A nanobody against a Nocardiaceae NUDIX hydrolase

The starting design was a nanobody that lay with its third complementarity-determining loop (CDR3) along a strand of its target, a NUDIX hydrolase from Nocardiaceae. All structures and outcomes described here are a structural model's predictions, plausible but untested by experiment. Residues are numbered sequentially along each chain, without an antibody numbering scheme.

Target: MSPADRANSRRRQPRRRGSAGNAAKTTGAQRGEAERKPRMRTVRETSAGGLVVDGLDGPREKRCAALIGRTDRRGRLLWSLPKGHIEEGETAEQTAIREVQEETGIHGTVVAELGSIDYWFVTEGRRVHKTVHHYLMRCLGGELSDADVEVTKVAWVPLSELDSRLAYADERRLAEVANRLIDRMENGRQ

Starting design: QLQLVESGGGLVQAGGSLRLSCTASGFTDDMGWFRQGPGKEREFVASISWDGSRTYYADSVKGRFTISRDNAKNTLYLQMNSLKSEDTAVYYCATTEVEDYDDGFIIRVSYWGKGTRVTVSS

A model of the two together, with the target as the first chain:
Amino acid sequence: MSPADRANSRRRQPRRRGSAGNAAKTTGAQRGEAERKPRMRTVRETSAGGLVVDGLDGPREKRCAALIGRTDRRGRLLWSLPKGHIEEGETAEQTAIREVQEETGIHGTVVAELGSIDYWFVTEGRRVHKTVHHYLMRCLGGELSDADVEVTKVAWVPLSELDSRLAYADERRLAEVANRLIDRMENGRQ
Amino acid sequence: QLQLVESGGGLVQAGGSLRLSCTASGFTDDMGWFRQGPGKEREFVASISWDGSRTYYADSVKGRFTISRDNAKNTLYLQMNSLKSEDTAVYYCATTEVEDYDDGFIIRVSYWGKGTRVTVSS
């Protein structure tokens, strides 16, 4: 863990138990119903995000991906892939493009599917199953921006450093998938 | 690449017991069980830390199911007692990461097994 990356603590916890992007549940922005049934069912939520790579078609050592950093309750900066909720009328690919731009400032286009990440928020009376579809993306432009309220930092991170920099094992494995896909794309031109 | 192979599924009468096993080609991670009933959302069942010191259960299975692991054998177990028809599902072994909170926990999955089918008849 790098102490130097804990620069900003104004943000609220970027991740809450069972909520997508804030304290809300699947229906959580929905109004107070005075007498709701106990939340014994599993609620499904879908999100999308991406690993956007600058220099994708160039030399291996110059490839970098845009990551977002959020500060946990202990002040540690945790790096992860940008993602967000799929909105009505959007595809997962459109969501990935939009959320990457919103959270990192980077414009990108989808190159390939990386796979999905599942996680569950489990509390008394509430169960949320979130699936996040991730894409390998090519950077088309833009400048890094941390304007998003829940993001403490954004950075370009060399692809070779993703395994050590990403906070979550599931995202590290998607980075491995990305490396294999990029290698295949290079070798397929042979 | 990590491979997870479940076994021990089958047909069992309500009130009966069944023990599921999962073997892994590498066994250094936290591990868990999930299940998916017909037409239902895949749901968390239980998770155990890499050293066995922490366990987590869905409310629906607490007191009936016991997760355990034998690291010497690279094997994860789920002992299922007092089975109900609602326990009918495909059960999946998984590698997990758990984050604790004051009133709950979040579980992430990195790898899934292929699943083993459990049918509970009345």
């Amino acid at each position: 863990m790098s102490p130097a990356d804990r620069a900003n603590s104004r943000r609220r916890q970027p991740r809450r138990r069972g909520s997508a992007g804030n304290a809300a549940k699947t229906t959580g922005a929905q109004r107070g119903e005075a007498e709701r049934k106990p939340r014994m069912r599993t609620v499904r939520e879908t999100s999308a995000g991406g690993l956007v790579v600058d220099g994708l078609d160039g030399p291996r050592e110059k490839r970098c991906a845009a990551l977002i950093g959020r500060t946990d309750r202990r002040g540690r900066l945790l790096w992860s892939l940008p993602k967000g909720h799929i909105e009505e009328g959007e595809t997962a690919e459109q969501t990935a493009i939009r959320e990457v731009q919103e959270e990192t400032g980077i414009h990108g286009t989808v190159v390939a599917e990386l796979g999905s990440i599942d996680y569950w928020f489990v509390t008394e009376g509430r169960r949320v199953h979130k699936t996040v579809h991730h894409y390998l993306m090519r950077c088309l432009g833009g400048e890094l921006s941390d304007a998003d309220v829940e993001v403490t930092k954004v950075a370009w991170v060399p692809l070779s450093e993703l395994d050590s920099r990403l906070a979550y094992a599931d995202e590290r494995r998607l980075a491995e998938v990305a490396n294999r896909l990029i290698d295949r794309m290079e070798n397929g031109r042979q | 690449q990590l491979q997870l192979v479940e076994s021990g599924g089958g047909l069992v009468q309500a009130g009966g017991s069944l023990r599921l096993s999962c073997t892994a080609s590498g066994f250094t991670d936290d591990m868990g069980w999930f299940r998916q009933g017909p037409g239902k959302e895949r749901e968390f069942v239980a998770s155990i830390s890499w050293d066995g010191s922490r366990t987590y259960y869905a409310d629906s299975v607490k007191g009936r199911f016991t997760i355990s692991r034998d690291n010497a054998k690279n094997t994860l177990y789920l002992q299922m007692n007092s089975l109900k028809s609602e326990d009918t599902a495909v059960y999946y072994c998984a590698t997990t990461e758990v984050e604790d909170y004051d009133d709950g926990f979040i579980i992430r999955v990195s790898y899934w097994g292929k699943g083993t089918r459990v049918t509970v008849s009345s």

In CDR3, Phe105 and Ile107 made backbone hydrogen bonds with target Val122 and Trp120, respectively, as neighbouring strands do in a sheet. Binder Phe34, Val109 and Trp112 gathered around the same tryptophan. Binder Arg108 formed a salt bridge with Asp170 on a nearby target helix, and framework Glu41 formed another with target Arg44.

The first variant combined D102W, F105M and R108P in CDR3. Asp102 had grazed target Arg73, Phe105 had rested on target Val122, and Arg108, besides its salt bridge, had lain against target Tyr119 and Tyr168. The variant was predicted to bind worse, so the start remained the working design. No reliable pose emerged. Proline lacks arginine's reach and charge, a possible cause that could not be separated from the other substitutions.

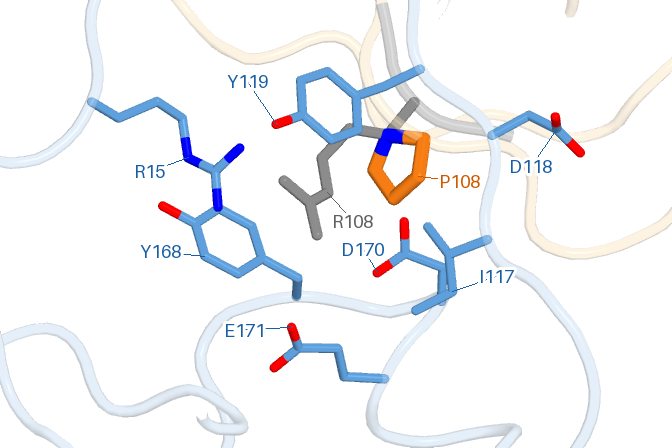
R108P laid onto the earlier pose, with the old side chain in gray, the new one in orange and target residues, including Tyr119, Tyr168 and Asp170, in blue. Only one of the repeated predictions is pictured each time, with dashes for its possible hydrogen bonds; the discussion ignores those that don't recur across predictions.

D103Y and R108W replaced an aspartate that skimmed target residues 122 to 124 and the arginine paired with target Asp170. Predicted binding was about the same, and neither was kept. In a different pose, Tyr103 met target Phe121 and Val128, while Trp108 lay against target Lys83, Tyr119 and Tyr168. Aromatic packing may have compensated for the missing salt bridge.

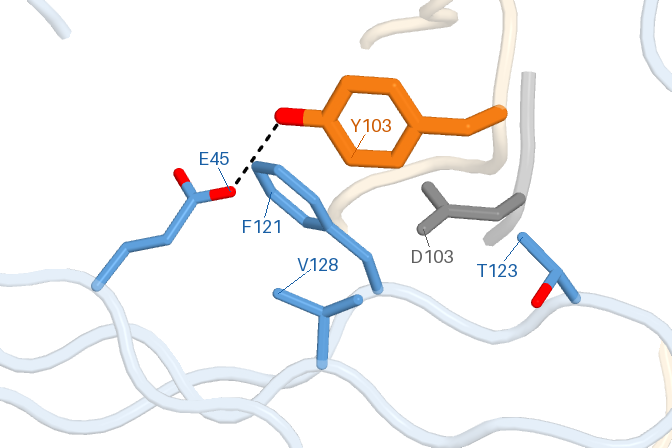
D103Y near target Phe121, Thr123 and Val128, with the old binder laid onto the new pose.

Y101F, D103E and V109I came together. Tyr101 had no lasting partner, Asp103 lay at the fringe, and Val109 touched target Trp120. This variant underperformed in silico and was dropped. It could not be placed with confidence, which left the cause open, although the larger isoleucine may have crowded the tryptophan.

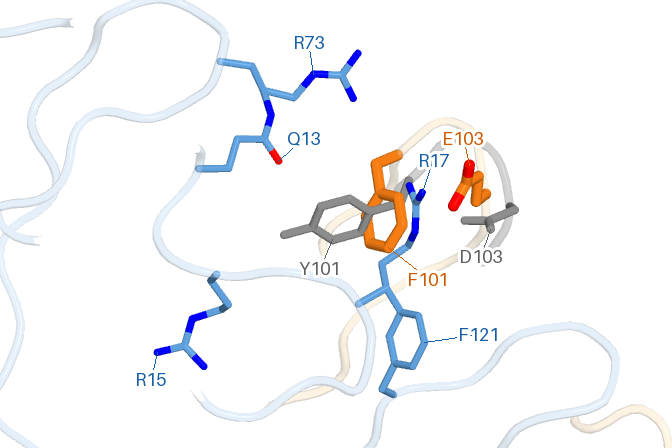
D103E and Y101F laid onto the earlier pose, near target Arg73 and Phe121.

F105W and V109K altered the side chains resting on target Val122 and Trp120. The result was a far poorer predicted binder and was discarded. With no dependable pose, one can only infer that a charge suited the nonpolar cluster around target Trp120 badly, or that position 105 had become too bulky.

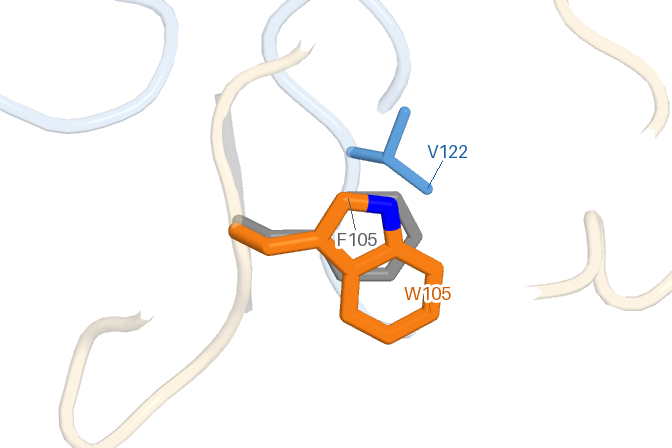
F105W laid onto the earlier pose beside target Val122.

D102Q neutralised the aspartate near target Arg73, while R108K shortened the cation that reached target Asp170. Expected affinity hardly moved, and the working design stood. The binder sat differently, with Gln102 brushing target Arg126. Lys108 still lay on target Tyr119 and Tyr168, but lacked the salt bridge and approached the like charge of target Lys83. Retaining the tyrosine contacts may have made that tolerable.

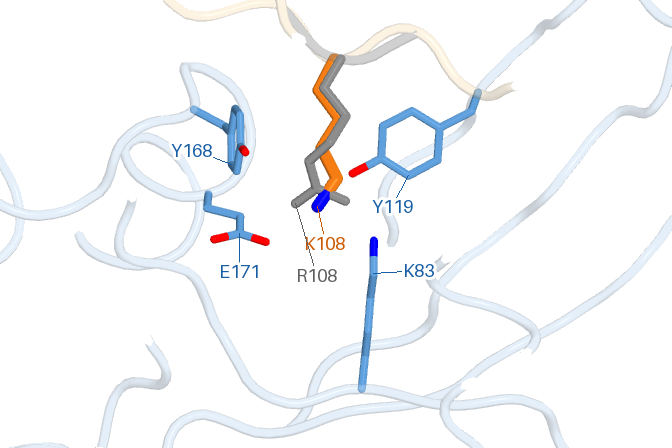
R108K among target Lys83, Tyr119 and Tyr168, with the old binder laid onto the new pose.

Another variant joined D29K, at a CDR1 position with no stable contact, to F105N and Y111N, which removed rings lying on target Val122 and Arg173. It performed about as well in silico and was not adopted. Asn105 kept the backbone bond to target Val122, suggesting that the pairing did not need the ring. Asn111 found no partner, and binder Ser110 lost its hydrogen bond to target Asp170. Perhaps in compensation, the shifted pose brought binder Arg42, Glu99 and Tyr101 against target Trp120, Tyr168 and Asp72, respectively.

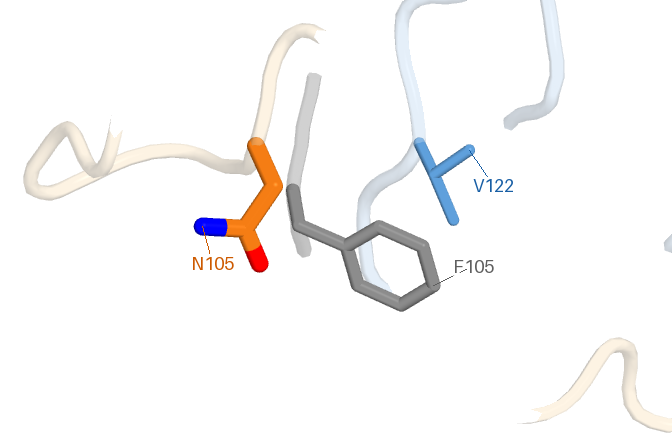
F105N beside target Val122, with the old binder laid onto the new pose.

V109P changed only the valine that leaned on target Trp120. It was predicted to bind better and became the working design. Pro109 lay against the same tryptophan in a shifted pose. Proline rings stack well on aromatic faces and restrict the backbone, so a closer fit or a more preorganised loop may explain the gain.

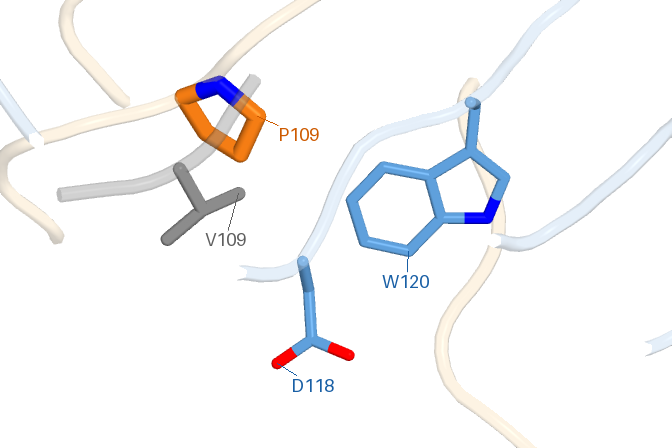
V109P with target Asp118 and Trp120.

With Pro109 in place, T96V exchanged a hydroxyl for a methyl at the base of CDR3, where Thr96 had no persistent target contact. The prediction was essentially unchanged, and threonine stayed. Valine also made no lasting contact, probably the reason it mattered little.

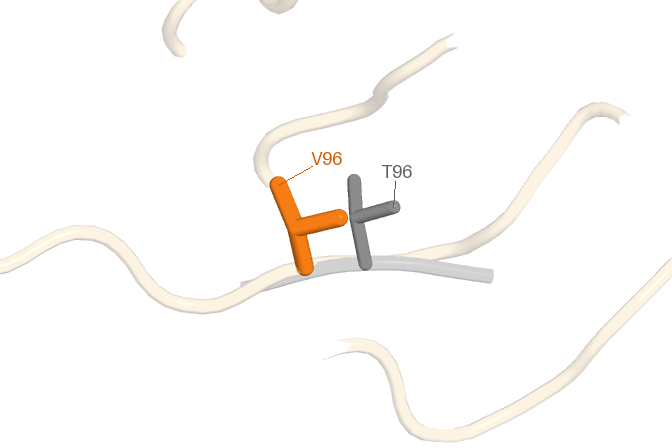
T96V, with no target residue close enough to be drawn.

Y101E put an acid in place of a tyrosine that had no regular partner. The variant was a comparable predicted binder and was set aside. The pose shifted and Glu101 rested on target Phe121, but that contact apparently brought no net benefit.

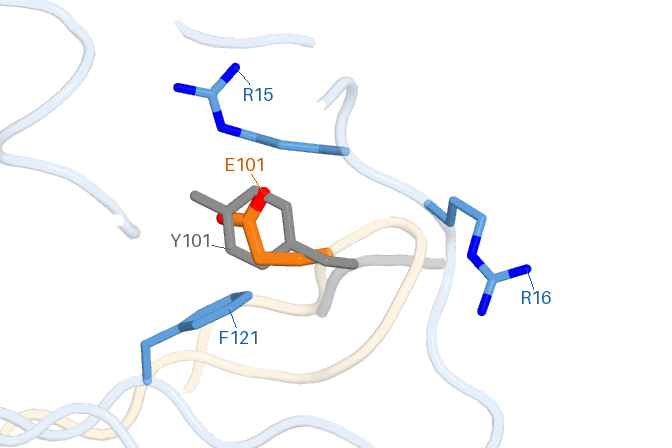
Y101E near target Arg15, Arg16 and Phe121, with the old binder laid onto the new pose.

R108Y replaced the arginine that spanned target Tyr119 and Tyr168 and paired with target Asp170. This substitution alone was expected to reduce affinity greatly, and it was rejected. No trustworthy pose was found. Loss of the salt bridge seems an incomplete explanation, since tryptophan and lysine had been tolerated without it. Those variants, however, had companion substitutions, lacked Pro109 and took up different poses, an adjustment perhaps unavailable here.

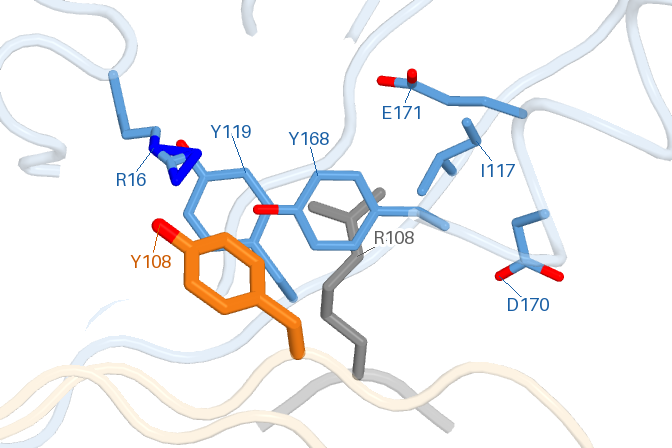
R108Y among target Tyr119, Tyr168, Asp170 and Glu171.

Y101E was then combined with S110Y and Y111E. In the working design Ser110 lightly touched target Ala169 and Asp170, while neither tyrosine held a steady contact. The variant underperformed by a wide margin in silico and went no further. Its placement was uncertain. Because Y101E alone had been neutral, suspicion fell on bulk at position 110 beside the target helix, or on the combined negative charge.

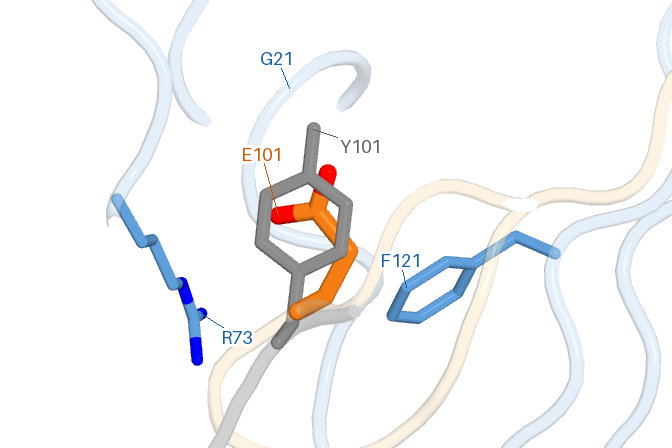
Y101E laid onto the earlier pose, near target Arg73 and Phe121.

I106V trimmed a carbon from the side chain lying on target Phe121. It made no appreciable difference to predicted binding, and isoleucine was retained. Val106 reached the same ring in a shifted pose, so the smaller branched side chain seemed sufficient.

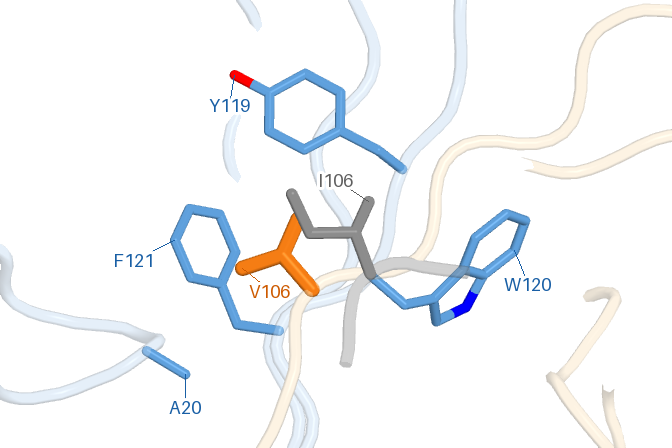
I106V beside target Tyr119, Trp120 and Phe121.

E99L, D100E and I106Y were made together. Glu99 had brushed target Tyr168, Asp100 had no fixed partner, and Ile106 sat on target Phe121. Predicted binding was much worse, and the set was dropped. The model gave no firm pose. Tyrosine may have been too large for a site that accepted isoleucine and valine, though its effect was not isolated.

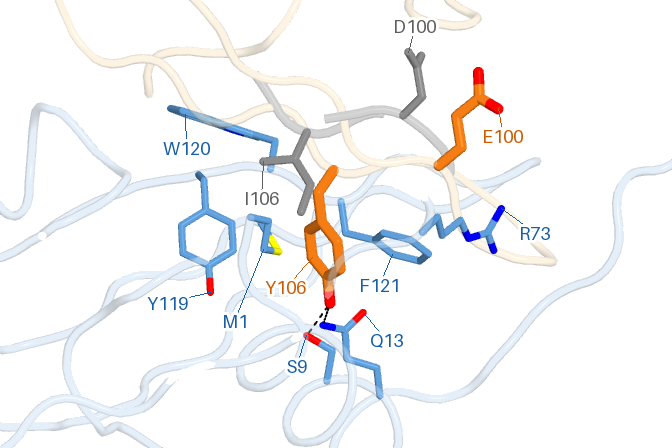
I106Y and D100E, with target residues including Arg73, Tyr119 and Phe121.

G104A and F105R changed a glycine that skirted target Val122 and Thr123, and the phenylalanine paired with that valine. This was a much poorer predicted binder, and the working design was unchanged. No pose was convincing. Since asparagine had been tolerated at 105, losing the ring was probably not the whole cause. Alanine may have hindered a turn that needed glycine, or arginine may have fitted poorly.

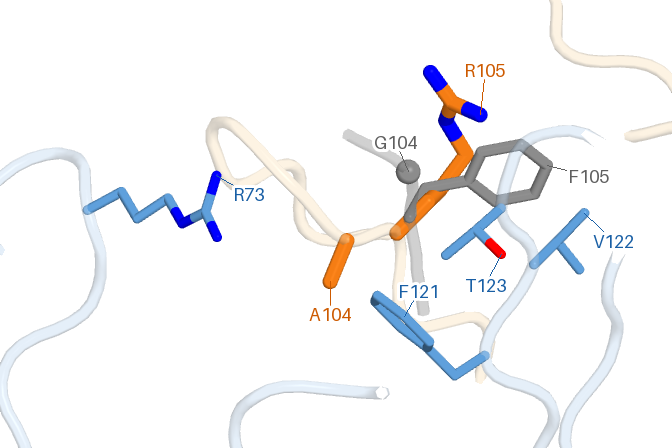
F105R and G104A laid onto the earlier pose, near target Phe121, Val122 and Thr123.

E97R, Y101F and D102R reversed two negative charges and removed a hydroxyl from the unengaged Tyr101. In the working design, Glu97 hydrogen-bonded to the backbone of target Ala169 and formed a salt bridge with target Arg172, while Asp102 paired with target Arg73. The variant was predicted to bind worse and was not kept. In the shifted pose, Arg97 lay on target Tyr168 close to the like charge of target Arg76, Phe101 met target Phe121, and Arg102 had no partner. Binder Ile107 also lost its packing against target Trp120. The reversed charges probably suited this arginine-rich surface poorly.

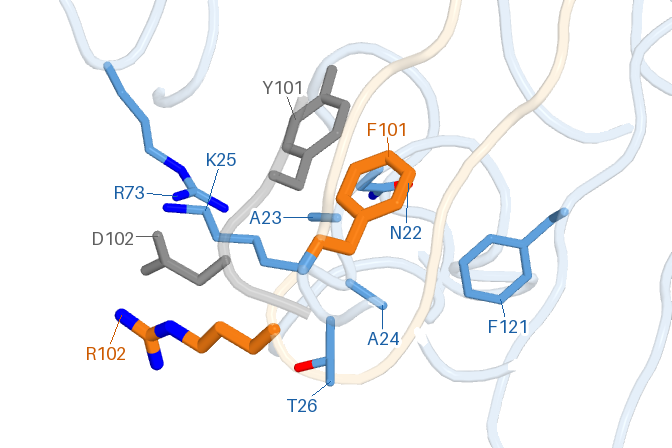
Y101F and D102R, with target residues including Lys25, Arg73 and Phe121.

I107V shortened a residue that both hydrogen-bonded to and leaned on target Trp120, and Y111E replaced a tyrosine without a steady contact. The pair outperformed the working design in silico and was carried forward. Val107 kept both interactions, Glu111 just reached target Arg173, and a shift in pose brought framework Phe44 onto target Trp120. Easier packing around the tryptophan or a weak attraction to the arginine could have contributed, but neither substitution was tested alone.

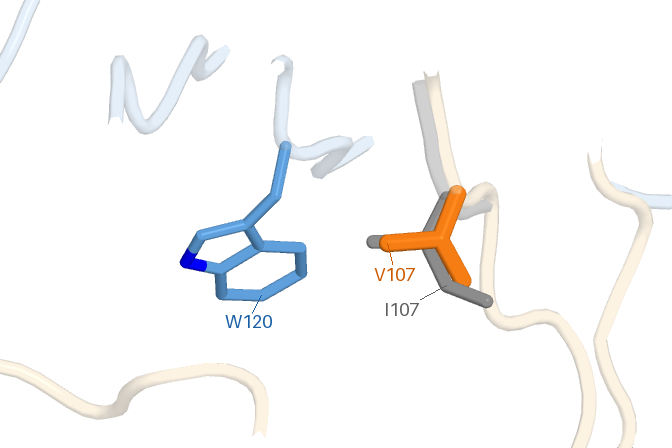
I107V beside target Trp120.

D100G and D103E changed aspartates that had only glancing contacts, the former with target Arg73 and the latter with target Val122 and Thr123. Together they were expected to reduce affinity, so both aspartates stayed. Glu103 settled on target Phe121 as the pose shifted, while binder Val107 lost its packing against target Trp120. A central contact may have been traded for a less useful peripheral one.

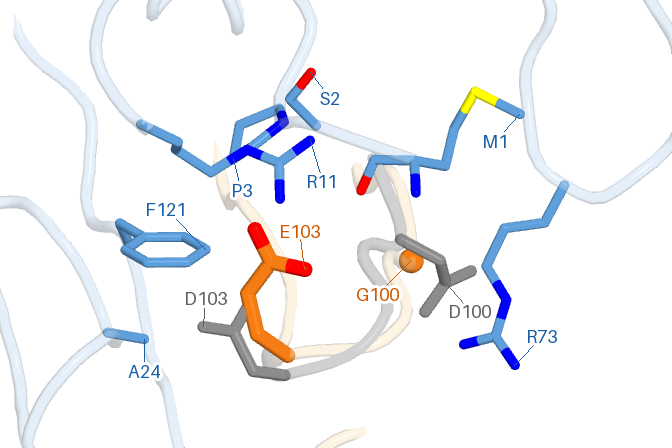
D103E and D100G near target Arg73 and Phe121, with the old binder laid onto the new pose.

W50R in CDR2 was combined with E97D and Y101E. Trp50 had no consistent contact, Glu97 bonded to the backbone of target Ala169, and Tyr101 now grazed target Arg73. This variant was a better predicted binder and became the working design. Arg50 remained unengaged, Asp97 kept the hydrogen bond, and Glu101 lay on target Phe121. The pose shifted, so that binder Phe44 left target Trp120, binder Ser110 lost a backbone hydrogen bond to target Arg173, and binder Arg54 neared the like charge of target Arg74. These contacts do not explain the gain, especially as Y101E alone had been neutral earlier.

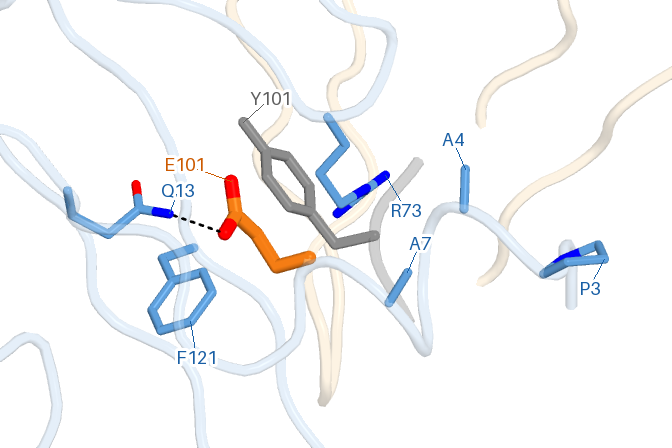
Y101E, with target residues including Arg73 and Phe121.

That variant was the best overall. It carried W50R, E97D, Y101E, I107V, V109P and Y111E, had a confidently modelled interface, and was predicted to bind far better than the start.

Final design: QLQLVESGGGLVQAGGSLRLSCTASGFTDDMGWFRQGPGKEREFVASISRDGSRTYYADSVKGRFTISRDNAKNTLYLQMNSLKSEDTAVYYCATTDVEDEDDGFIVRPSEWGKGTRVTVSS

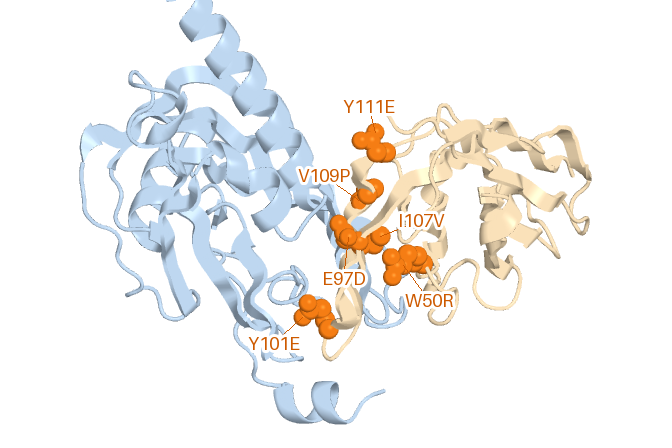
The final complex, with the target in pale blue, the binder in pale orange and the side chains that differ from the start as orange spheres.

Against this target, the predictions favoured a binder whose backbone at positions 105 and 107 paired with target Val122 and Trp120, supported by compact nonpolar side chains: isoleucine or valine at 106 and 107, and proline at 109. That proline, the only substitution to bring a gain by itself, shared target Trp120 with binder Phe34. Arginine was the safest choice at 108, where it covered target Tyr119 and Tyr168 and finally paired with target Asp170 and Glu171. Acids suited the rim, with aspartate or glutamate at 97 bonding to the backbone of target Ala169, Glu99 bonding to target Tyr168, and framework Glu41 and Glu43 pairing with target Arg44 and Arg127.

The predictions disfavoured tyrosine at 108 next to Pro109. Less certainly, because these substitutions came in groups, they also argued against proline at 108, lysine at 109, large aromatics at 106 or 110, positive charges at 97 and 102, and replacing Gly104 and Phe105 together.